Nanobody design review: HTH araC/xylS-type domain-containing protein

The target is an HTH araC/xylS-type domain-containing protein from Bacteroides.

Target sequence: MLNDLNTNENRLDKALHYDGFSGFRDFINFHRLQYFKEQARLQKDLSVKELMFMSGFTSRSSFYRYFANVEKMSPGEYMDMLHAENK

Starting nanobody, numbered sequentially along the chain: QVQLQESGGGLVQAGGSLRLSCAASAALPRSLVVGWYRQAPGKERAAAAAAAGDGTTFAADSVKGRFTISRDNAKNTVYLQMNSLKPEDTAVYYCAAFRVVFVDNAYWGQGTQVTVSS

Backbone model:
């Protein structure tokens, strides 16, 4: 239940402006997610699975949960949105 | 390859302050996170504080509000300001630089001893 409280939009805003993370793993995963997004923009032909592993995530279920918590959409939805923006 | 050199350790009384420095042999790319880890006697090495190239920082709960990490890219140096020191902060402090995708492939300094006397 504590993790559910950390999934709302207010947590995302606080995470972007917050000096501390809830733990070292949270700090690492936040930056792994930024790397995922950067690589998704640069390498349009890579799958979500390929990008996930390149970014250092090793569990699909934990990645999808973390991603949805932070970005408020699935990784697949994010990829669709990104590709529509760049045509 | 980046080489890291720690300095600023020593003996200090409880309640005192120390500033550790970690000098890098080359410019630290923004893609690298630089962290301070510590290992107390009989304990595993643990992250105390870390700074990403985008300015975000991490501090362990045991040091929040007392330790501040900062990164001076012009000097290729990362600092750990340690205030309100306690005997339980006694440890060897290691500077490490790593990419978040390969945390286990960090560049490590040699370590510097911090001893906090009561």
């Amino acid at each position: 239940m504590l993790n559910d409280l950390n999934t709302n939009e207010n947590r995302l805003d606080k995470a972007l402006h917050y000096d501390g993370f809830s733990g070292f793993r949270d700090f690492i995963n936040f930056h792994r997610l930024q790397y995922f997004k950067e690589q998704a923009r640069l390498q349009k032909d890579l799958s979500v699975k390929e990008l996930m592993f390149m970014s250092g995530f090793t569990s699909r279920s934990s990645f999808y949960r973390y991603f949805a918590n932070v970005e408020k959409m699935s990784p697949g939805e994010y990829m669709d949105m990104l590709h529509a923006e760049n045509k | 390859q980046v080489q890291l050199q720690e300095s600023g350790g020593g003996l200090v009384q409880a309640g005192g302050s120390l500033r550790l420095s970690c000098a890098a042999s080359a410019a630290l790319p923004r893609s690298l996170v630089v962290g301070w880890y510590r290992q107390a006697p009989g304990k595993e090495r643990a992250a105390a504080a870390a700074a990403a190239g985008d300015g975000t920082t991490f501090a362990a709960d045991s040091v929040k509000g007392r330790f501040t990490i900062s990164r001076d890219n012009a000097k290729n140096t990362v600092y750990l300001q340690m205030n309100s020191l306690k005997p339980e902060d006694t440890a060897v402090y290691y500077c490490a630089a790593f990419r978040v995708v390969f945390v286990d492939n960090a560049y490590w300094g040699q370590g510097t001893q911090v001893t906090v006397s009561s």

All structures and effects on binding are computed, not measured.

Trial 1 introduces p.Phe58Lys in CDR2 and p.Phe98Ile in CDR3, and is predicted to fall far short of the starting design. Originally, the binder's Phe58 lies against target Gly23, Phe24 and Phe27, and its Phe98 against Phe24 and Ile28. The variant cannot be placed reliably, plausibly because it removes two rings from a hydrophobic patch and brings in a charge.

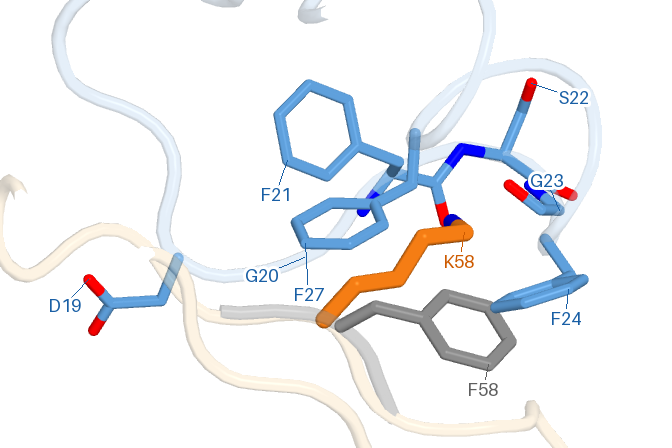
p.Phe58Lys laid onto the earlier pose near target Gly23, Phe24 and Phe27, with the old side chain gray, the new one orange and target residues blue. Dashes in these pictures mark polar contacts in a single prediction; the description keeps to bonds found in a majority of the models.

In trial 2, the binder with p.Ser31Trp in CDR1 and p.Phe58Tyr should bind more avidly than the starting design. Binder Ser31 had no lasting contact, whereas Trp31 reaches target Gln34, Tyr35 and Glu38 and hydrogen-bonds to Glu38. Tyr58 keeps the phenylalanine's contacts and adds a hydrogen bond to the target's Asp19 backbone. The pose shifts, with binder Val103 gaining target Leu12 and binder Val100 losing its packing against Arg32. Both new side chains pair an aromatic surface with a hydrogen-bond donor, so either could contribute. This design becomes the incumbent.

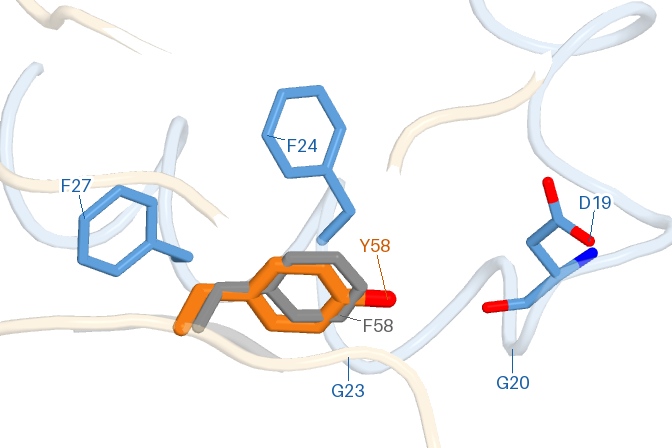
p.Phe58Tyr in the new pose, with target Asp19, Gly23, Phe24 and Phe27.

Trial 3, bearing p.Tyr58Phe and p.Val101Ile, is modelled to engage the target far less tightly than the incumbent. Without the hydroxyl, binder residue 58 loses its bond to Asp19 and settles among target Phe21, Phe24 and Phe27. In CDR3, Ile101 trades target Ser55 for His31 and Arg32 while keeping Tyr35. The binder shifts and Trp31 loses all three partners, which may explain the cost.

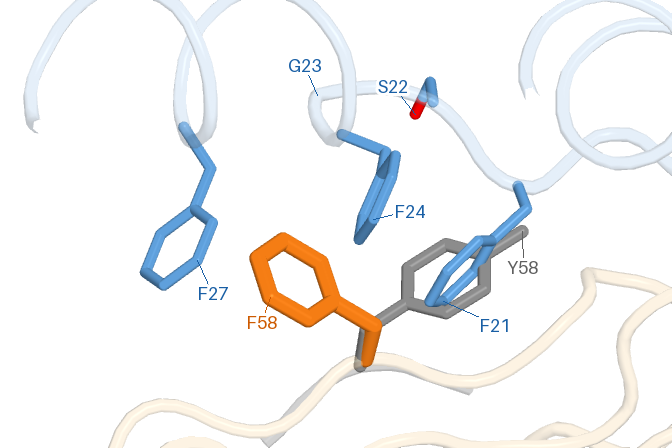
p.Tyr58Phe in the new pose, with target Phe21, Phe24 and Phe27.

In trial 4, predicted affinity following p.Thr57Ile and p.Val103Ser is roughly maintained. The binder's Thr57 only grazed target Phe27; in a shifted pose, Ile57 meets Tyr18. Binder residue 103 exchanges hydrophobic contact with target Leu12 for a hydrogen bond to Arg32. Gains and losses may cancel, and the incumbent stays.

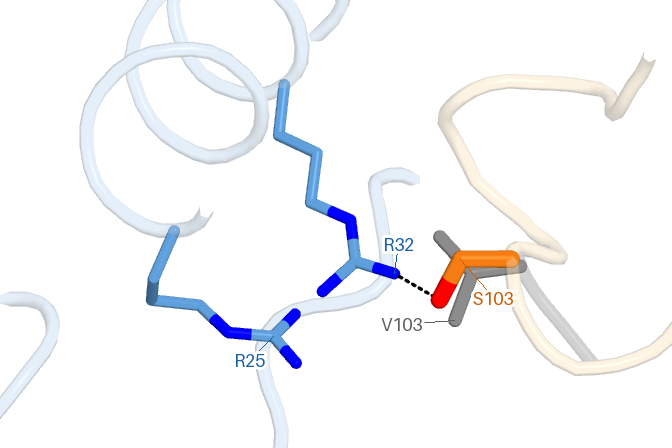
p.Val103Ser in the new pose, with target Arg25 and Arg32.

Trial 5, p.Arg30Phe with p.Asp54Val, behaves in the model as a severely compromised binder. The binder's Arg30 and Asp54 were marginal neighbours of target Glu38 and His31. Their hydrophobic replacements find target Leu5 and Leu12, but in a different pose that strips Trp31 of its partners. The new contacts appear to be a poor exchange.

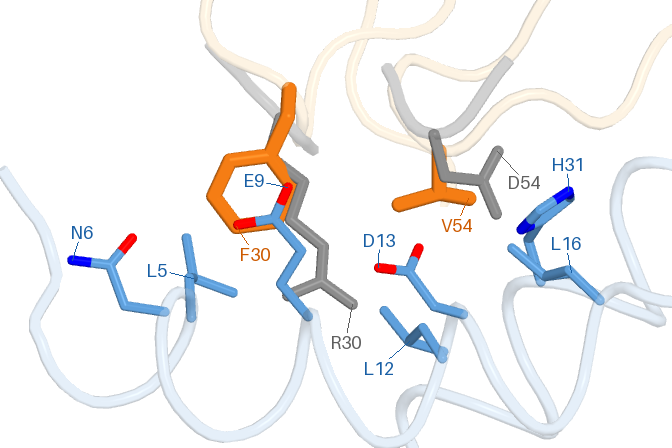
p.Arg30Phe and p.Asp54Val in the new pose, with target Leu5, Leu12 and His31.

Trial 6 carries p.Asp54Lys and p.Asp104Tyr and is predicted to underperform the incumbent. Binder Lys54 gives up the faint contact with target His31, while Tyr104 in CDR3 brushes Leu5 instead of Thr7, Asn8 and Glu9. Binder Val100 regains packing against Arg32, but Thr56 loses its hydrogen bond to His31, a possible source of the decline.

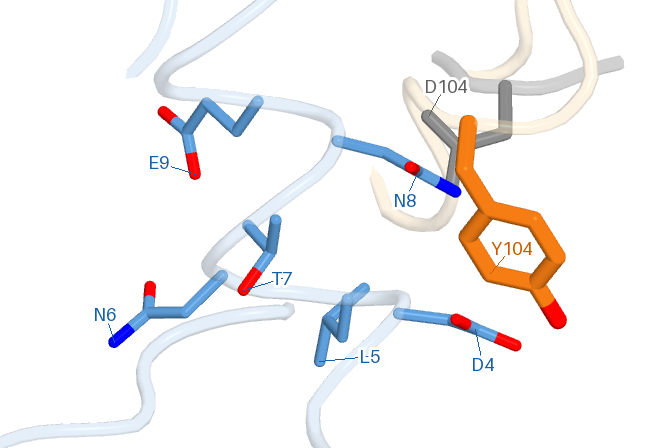
p.Asp104Tyr beside target Leu5, Thr7, Asn8 and Glu9.

In trial 7, the binder with p.Ala51Trp and p.Ala52Trp should bind far less avidly than the incumbent. These CDR2 alanines sit close to the target, Ala51 skimming Phe27 and Ala52 resting against His31. No dependable pose emerges, suggesting that two adjacent indoles are more than this space can hold.

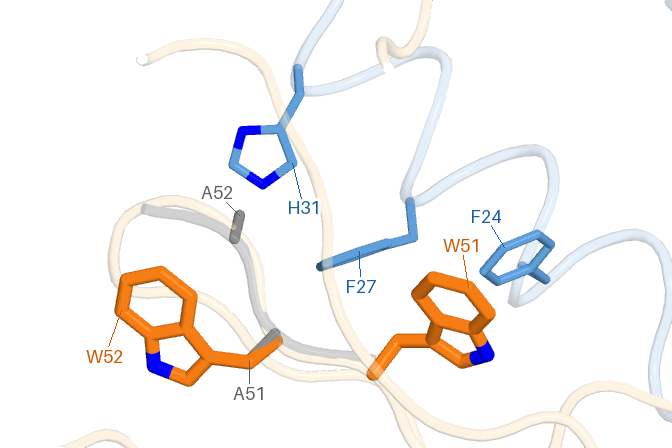
p.Ala51Trp and p.Ala52Trp laid onto the earlier pose, near target Phe24, Phe27 and His31.

Trial 8, bearing p.Val33Ala and p.Thr57Asn, is expected to engage the target much less tightly than the incumbent. Shortening binder residue 33 in CDR1 removes light contact with target Phe27 and Ile28, and Asn57 merely skirts Asp19, Phe21 and Phe27. Binder Val103 picks up Ile28, but the pose moves and Trp31 disengages. Even lightly contacting residues may help hold the loops in place.

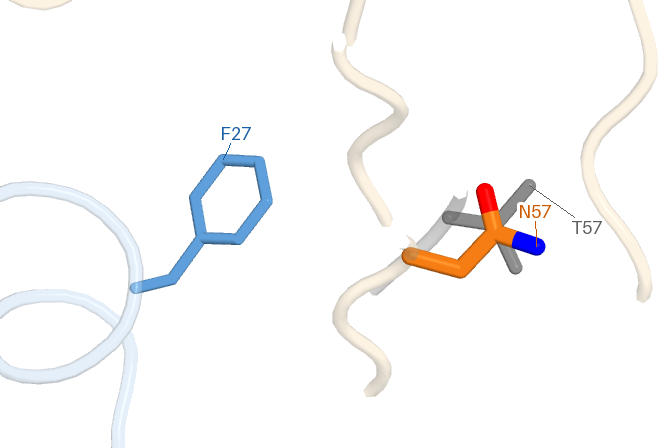
p.Thr57Asn in the new pose, with target Phe27.

In trial 9, computed affinity following p.Arg30Ile and p.Asp54Glu decreases sharply. Binder Ile30 has no stable partner, while the longer Glu54 gains fuller contact with target His31. Trp31 again loses its contacts as the pose shifts. Both replacements of Arg30 coincide with this loss, so its charge near target Glu38 may help orient CDR1, although residue 54 changes both times too.

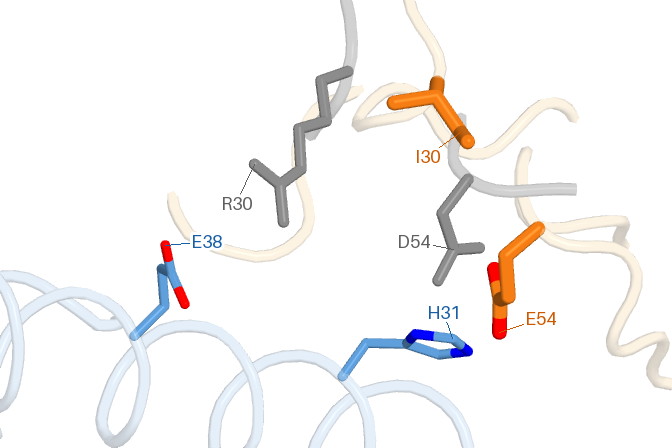
p.Asp54Glu and p.Arg30Ile, with target His31 and Glu38.

Trial 10, p.Tyr58Trp with p.Val100His, is predicted to be a badly compromised binder. Binder Tyr58 fitted beside target Gly23, Phe24 and Phe27, while Val100 lay against Ile28 and His31 with a backbone hydrogen bond to Arg32. The variant has no trustworthy pose. An oversized ring at 58 or a polar one at 100 could each disrupt the fit.

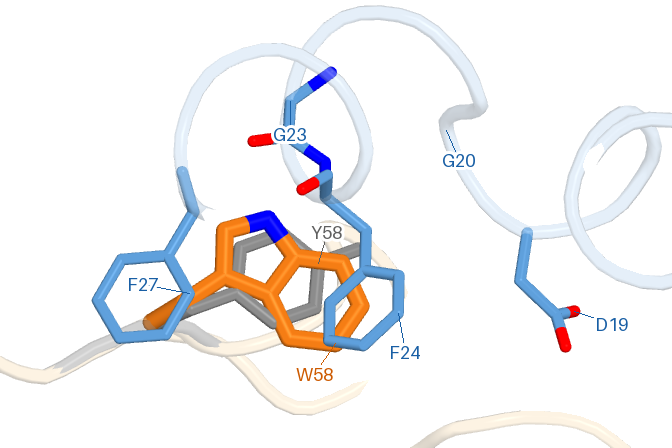
p.Tyr58Trp laid onto the earlier pose, near target Asp19, Gly23, Phe24 and Phe27.

Trial 11 carries p.Trp31Ser and p.Thr56Ser and is computed to underperform the incumbent. Binder Ser56 preserves the hydrogen bond to target His31, but Ser31 replaces none of the indole's contacts with Gln34, Tyr35 and Glu38, and the pose shifts. The missing tryptophan is the likelier cause, though it is not tested alone.

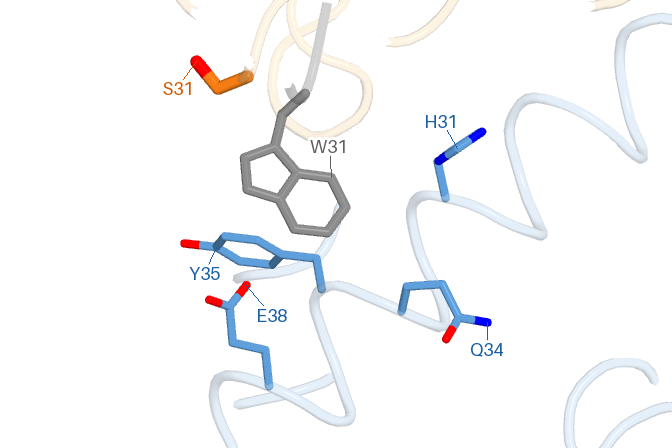
p.Trp31Ser, with target His31, Gln34, Tyr35 and Glu38.

In trial 12, the binder with p.Ala51Trp and p.Thr57Tyr should bind much less avidly than the incumbent. Despite their size, both rings only graze target Phe27, as their predecessors did, with Tyr57 also near Phe21. In the shifted pose, binder Val33 gains Phe27 and Val100 gains Arg32. These contacts do not explain the large drop.

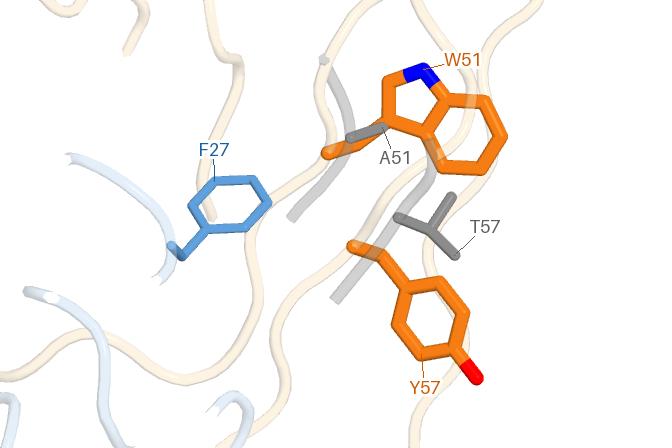
p.Thr57Tyr and p.Ala51Trp, with target Phe27.

Trial 13, bearing p.Ala52Ile and p.Asp104Gln, is modelled to engage the target more tightly than the incumbent. Binder Ala52 reached only target His31, whereas Ile52 spans Phe27 and His31, and Thr56 now also nestles against His31. Gln104 has no persistent contact, and binder Val103 releases Leu12. Better filling between two target rings is a plausible reason, though removing an acid near target Glu9 may also help. Both substitutions pass into the new incumbent.

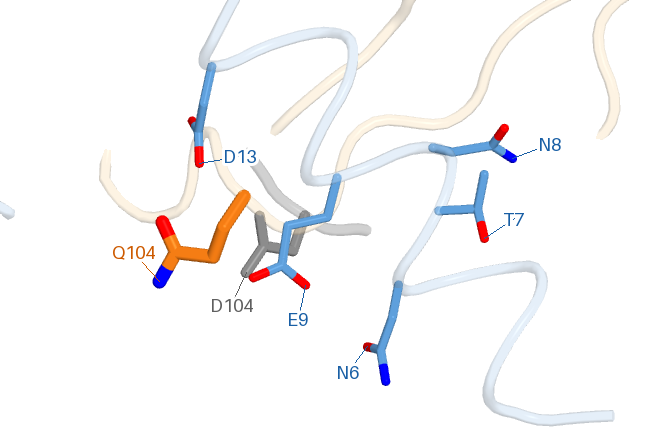
p.Asp104Gln beside target Thr7, Asn8 and Glu9.

In trial 14, predicted affinity following p.Tyr58Phe and p.Gln104Asp decreases steeply. The variant cannot be positioned with confidence. Binder Tyr58 covered target Gly23, Phe24 and Phe27, though its bond to Asp19 was no longer evident, and Gln104 was free of contacts. This second setback with Phe58 hints that the hydroxyl matters, but the restored acid may share responsibility.

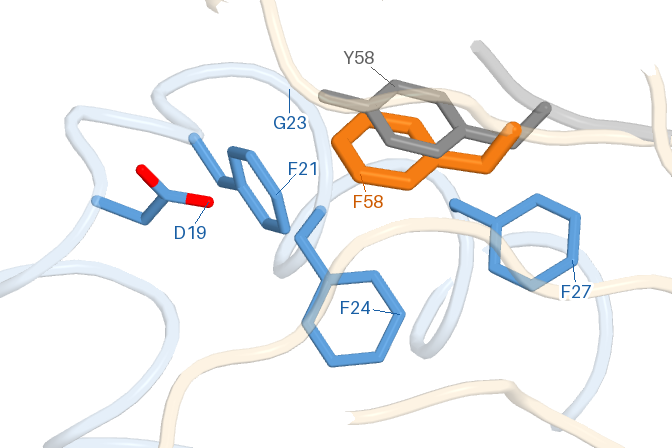
p.Tyr58Phe, with target Asp19, Gly23, Phe24 and Phe27.

Trial 15, p.Trp31Leu with p.Ile52Leu, behaves in the model as a far weaker binder than the incumbent. The binder's Trp31 covered target His31, Gln34, Tyr35 and Glu38, and its Ile52 bridged Phe27 and His31. With two leucines, no reliable pose is found. Hydrophobicity alone seems insufficient, since leucine lacks the indole's breadth and branches differently from isoleucine.

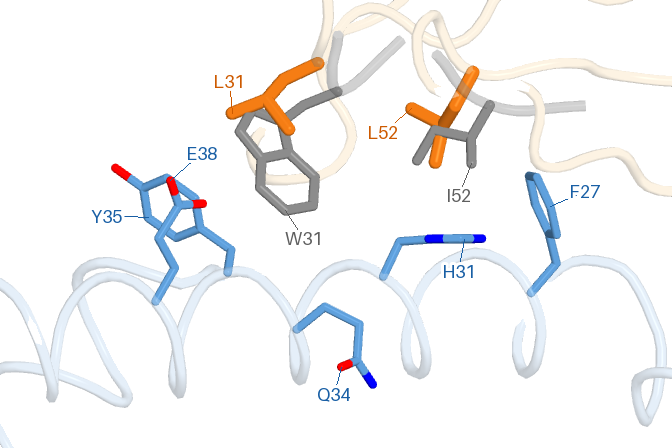
p.Trp31Leu and p.Ile52Leu, with target Phe27, His31, Gln34, Tyr35 and Glu38.

Trial 16 carries p.Ala106Leu and p.Tyr107Trp and is predicted to roughly match the incumbent. Neither original CDR3 residue holds the target. Leu106 just reaches target Asn8 and Trp107 remains unengaged, so the extra bulk probably lies outside the useful interface. Neither substitution is kept.

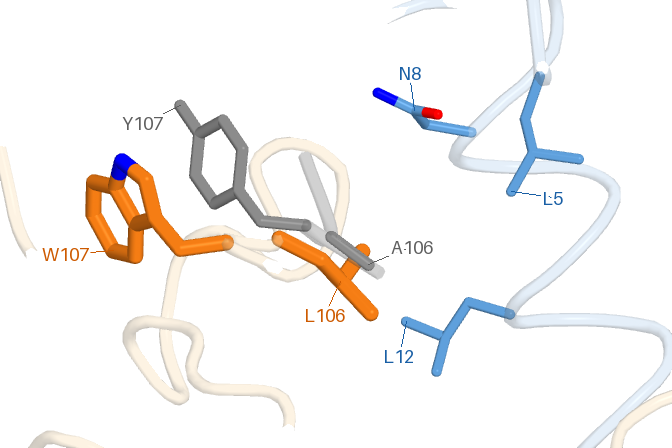
p.Ala106Leu and p.Tyr107Trp, with target Leu5, Asn8 and Leu12.

In trial 17, the binder with p.Ala51Leu and p.Asp54Thr should bind less avidly than the incumbent. Both binder positions remain at the fringe of target Phe27 and His31, respectively. The pose shifts, and binder Thr56 gains contact with Phe27 but loses its hydrogen bond to His31. As in trial 6, that loss may account for the decline.

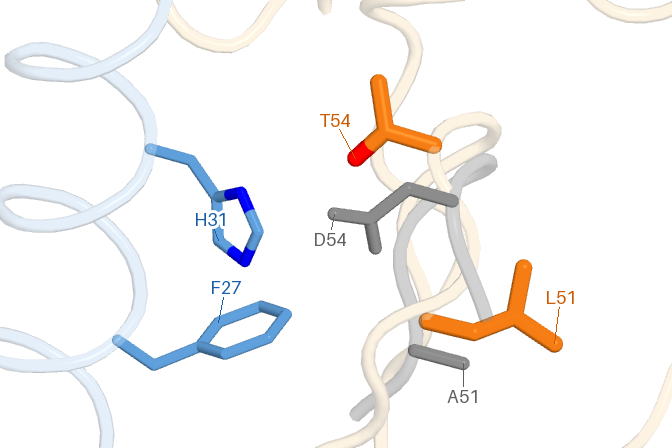
p.Ala51Leu and p.Asp54Thr, with target Phe27 and His31.

Trial 18, bearing p.Trp31Thr and p.Ile52Ala, is expected to engage the target far less tightly than the incumbent. Binder Thr31 keeps none of the tryptophan's contacts, Ala52 retains target His31 but not Phe27, and Thr56 loses its packing against His31. In the shifted pose, new contacts from binder Ala50 and Val100 apparently cannot make up for shrinking two interface side chains.

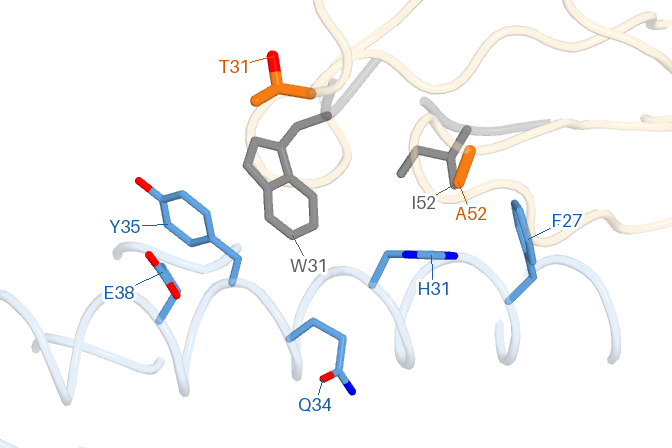
p.Trp31Thr and p.Ile52Ala, with target Phe27, His31, Gln34, Tyr35 and Glu38.

The best design overall comes from trial 13 and combines p.Ser31Trp, p.Ala52Ile, p.Phe58Tyr and p.Asp104Gln. It is predicted to bind far better than the starting nanobody, with moderate confidence in the modelled interface.

Final sequence: QVQLQESGGGLVQAGGSLRLSCAASAALPRWLVVGWYRQAPGKERAAAAAAIGDGTTYAADSVKGRFTISRDNAKNTVYLQMNSLKPEDTAVYYCAAFRVVFVQNAYWGQGTQVTVSS

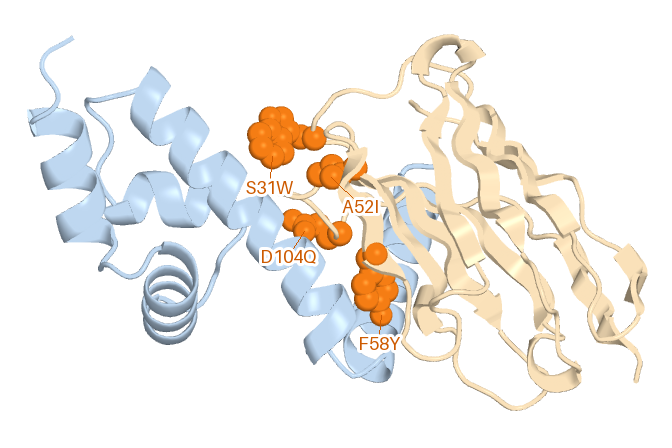
The final complex, with the target pale blue, the binder pale orange and side chains that differ from the start as orange spheres.

The predictions favor a binder that covers the target's helical surface from Gly23 to Glu38. At one end, they favor tyrosine at binder position 58 over target Gly23, Phe24 and Phe27, with binder Tyr37, Ala47 and Ala50 also meeting Phe24. At the other, they favor a broad tryptophan at 31 across target His31, Gln34, Tyr35 and Glu38. Between these, isoleucine at 52 bridges Phe27 and His31, and a small hydroxyl side chain at 56 hydrogen-bonds to His31. The hydrophobic CDR3 residues Phe98, Val100 and Val101 cover target Ile28, His31, Tyr35 and Ser55, with a backbone hydrogen bond from Val100 to Arg32. Neutral glutamine is carried at 104, without direct contact.

The predictions discourage shrinking binder residue 31, enlarging Ala51, replacing Tyr58, Arg30 or Asp54, and gaining peripheral contacts at the expense of Trp31 or the Thr56 hydrogen bond. Every trial changes two residues, so these preferences for individual positions remain inferences.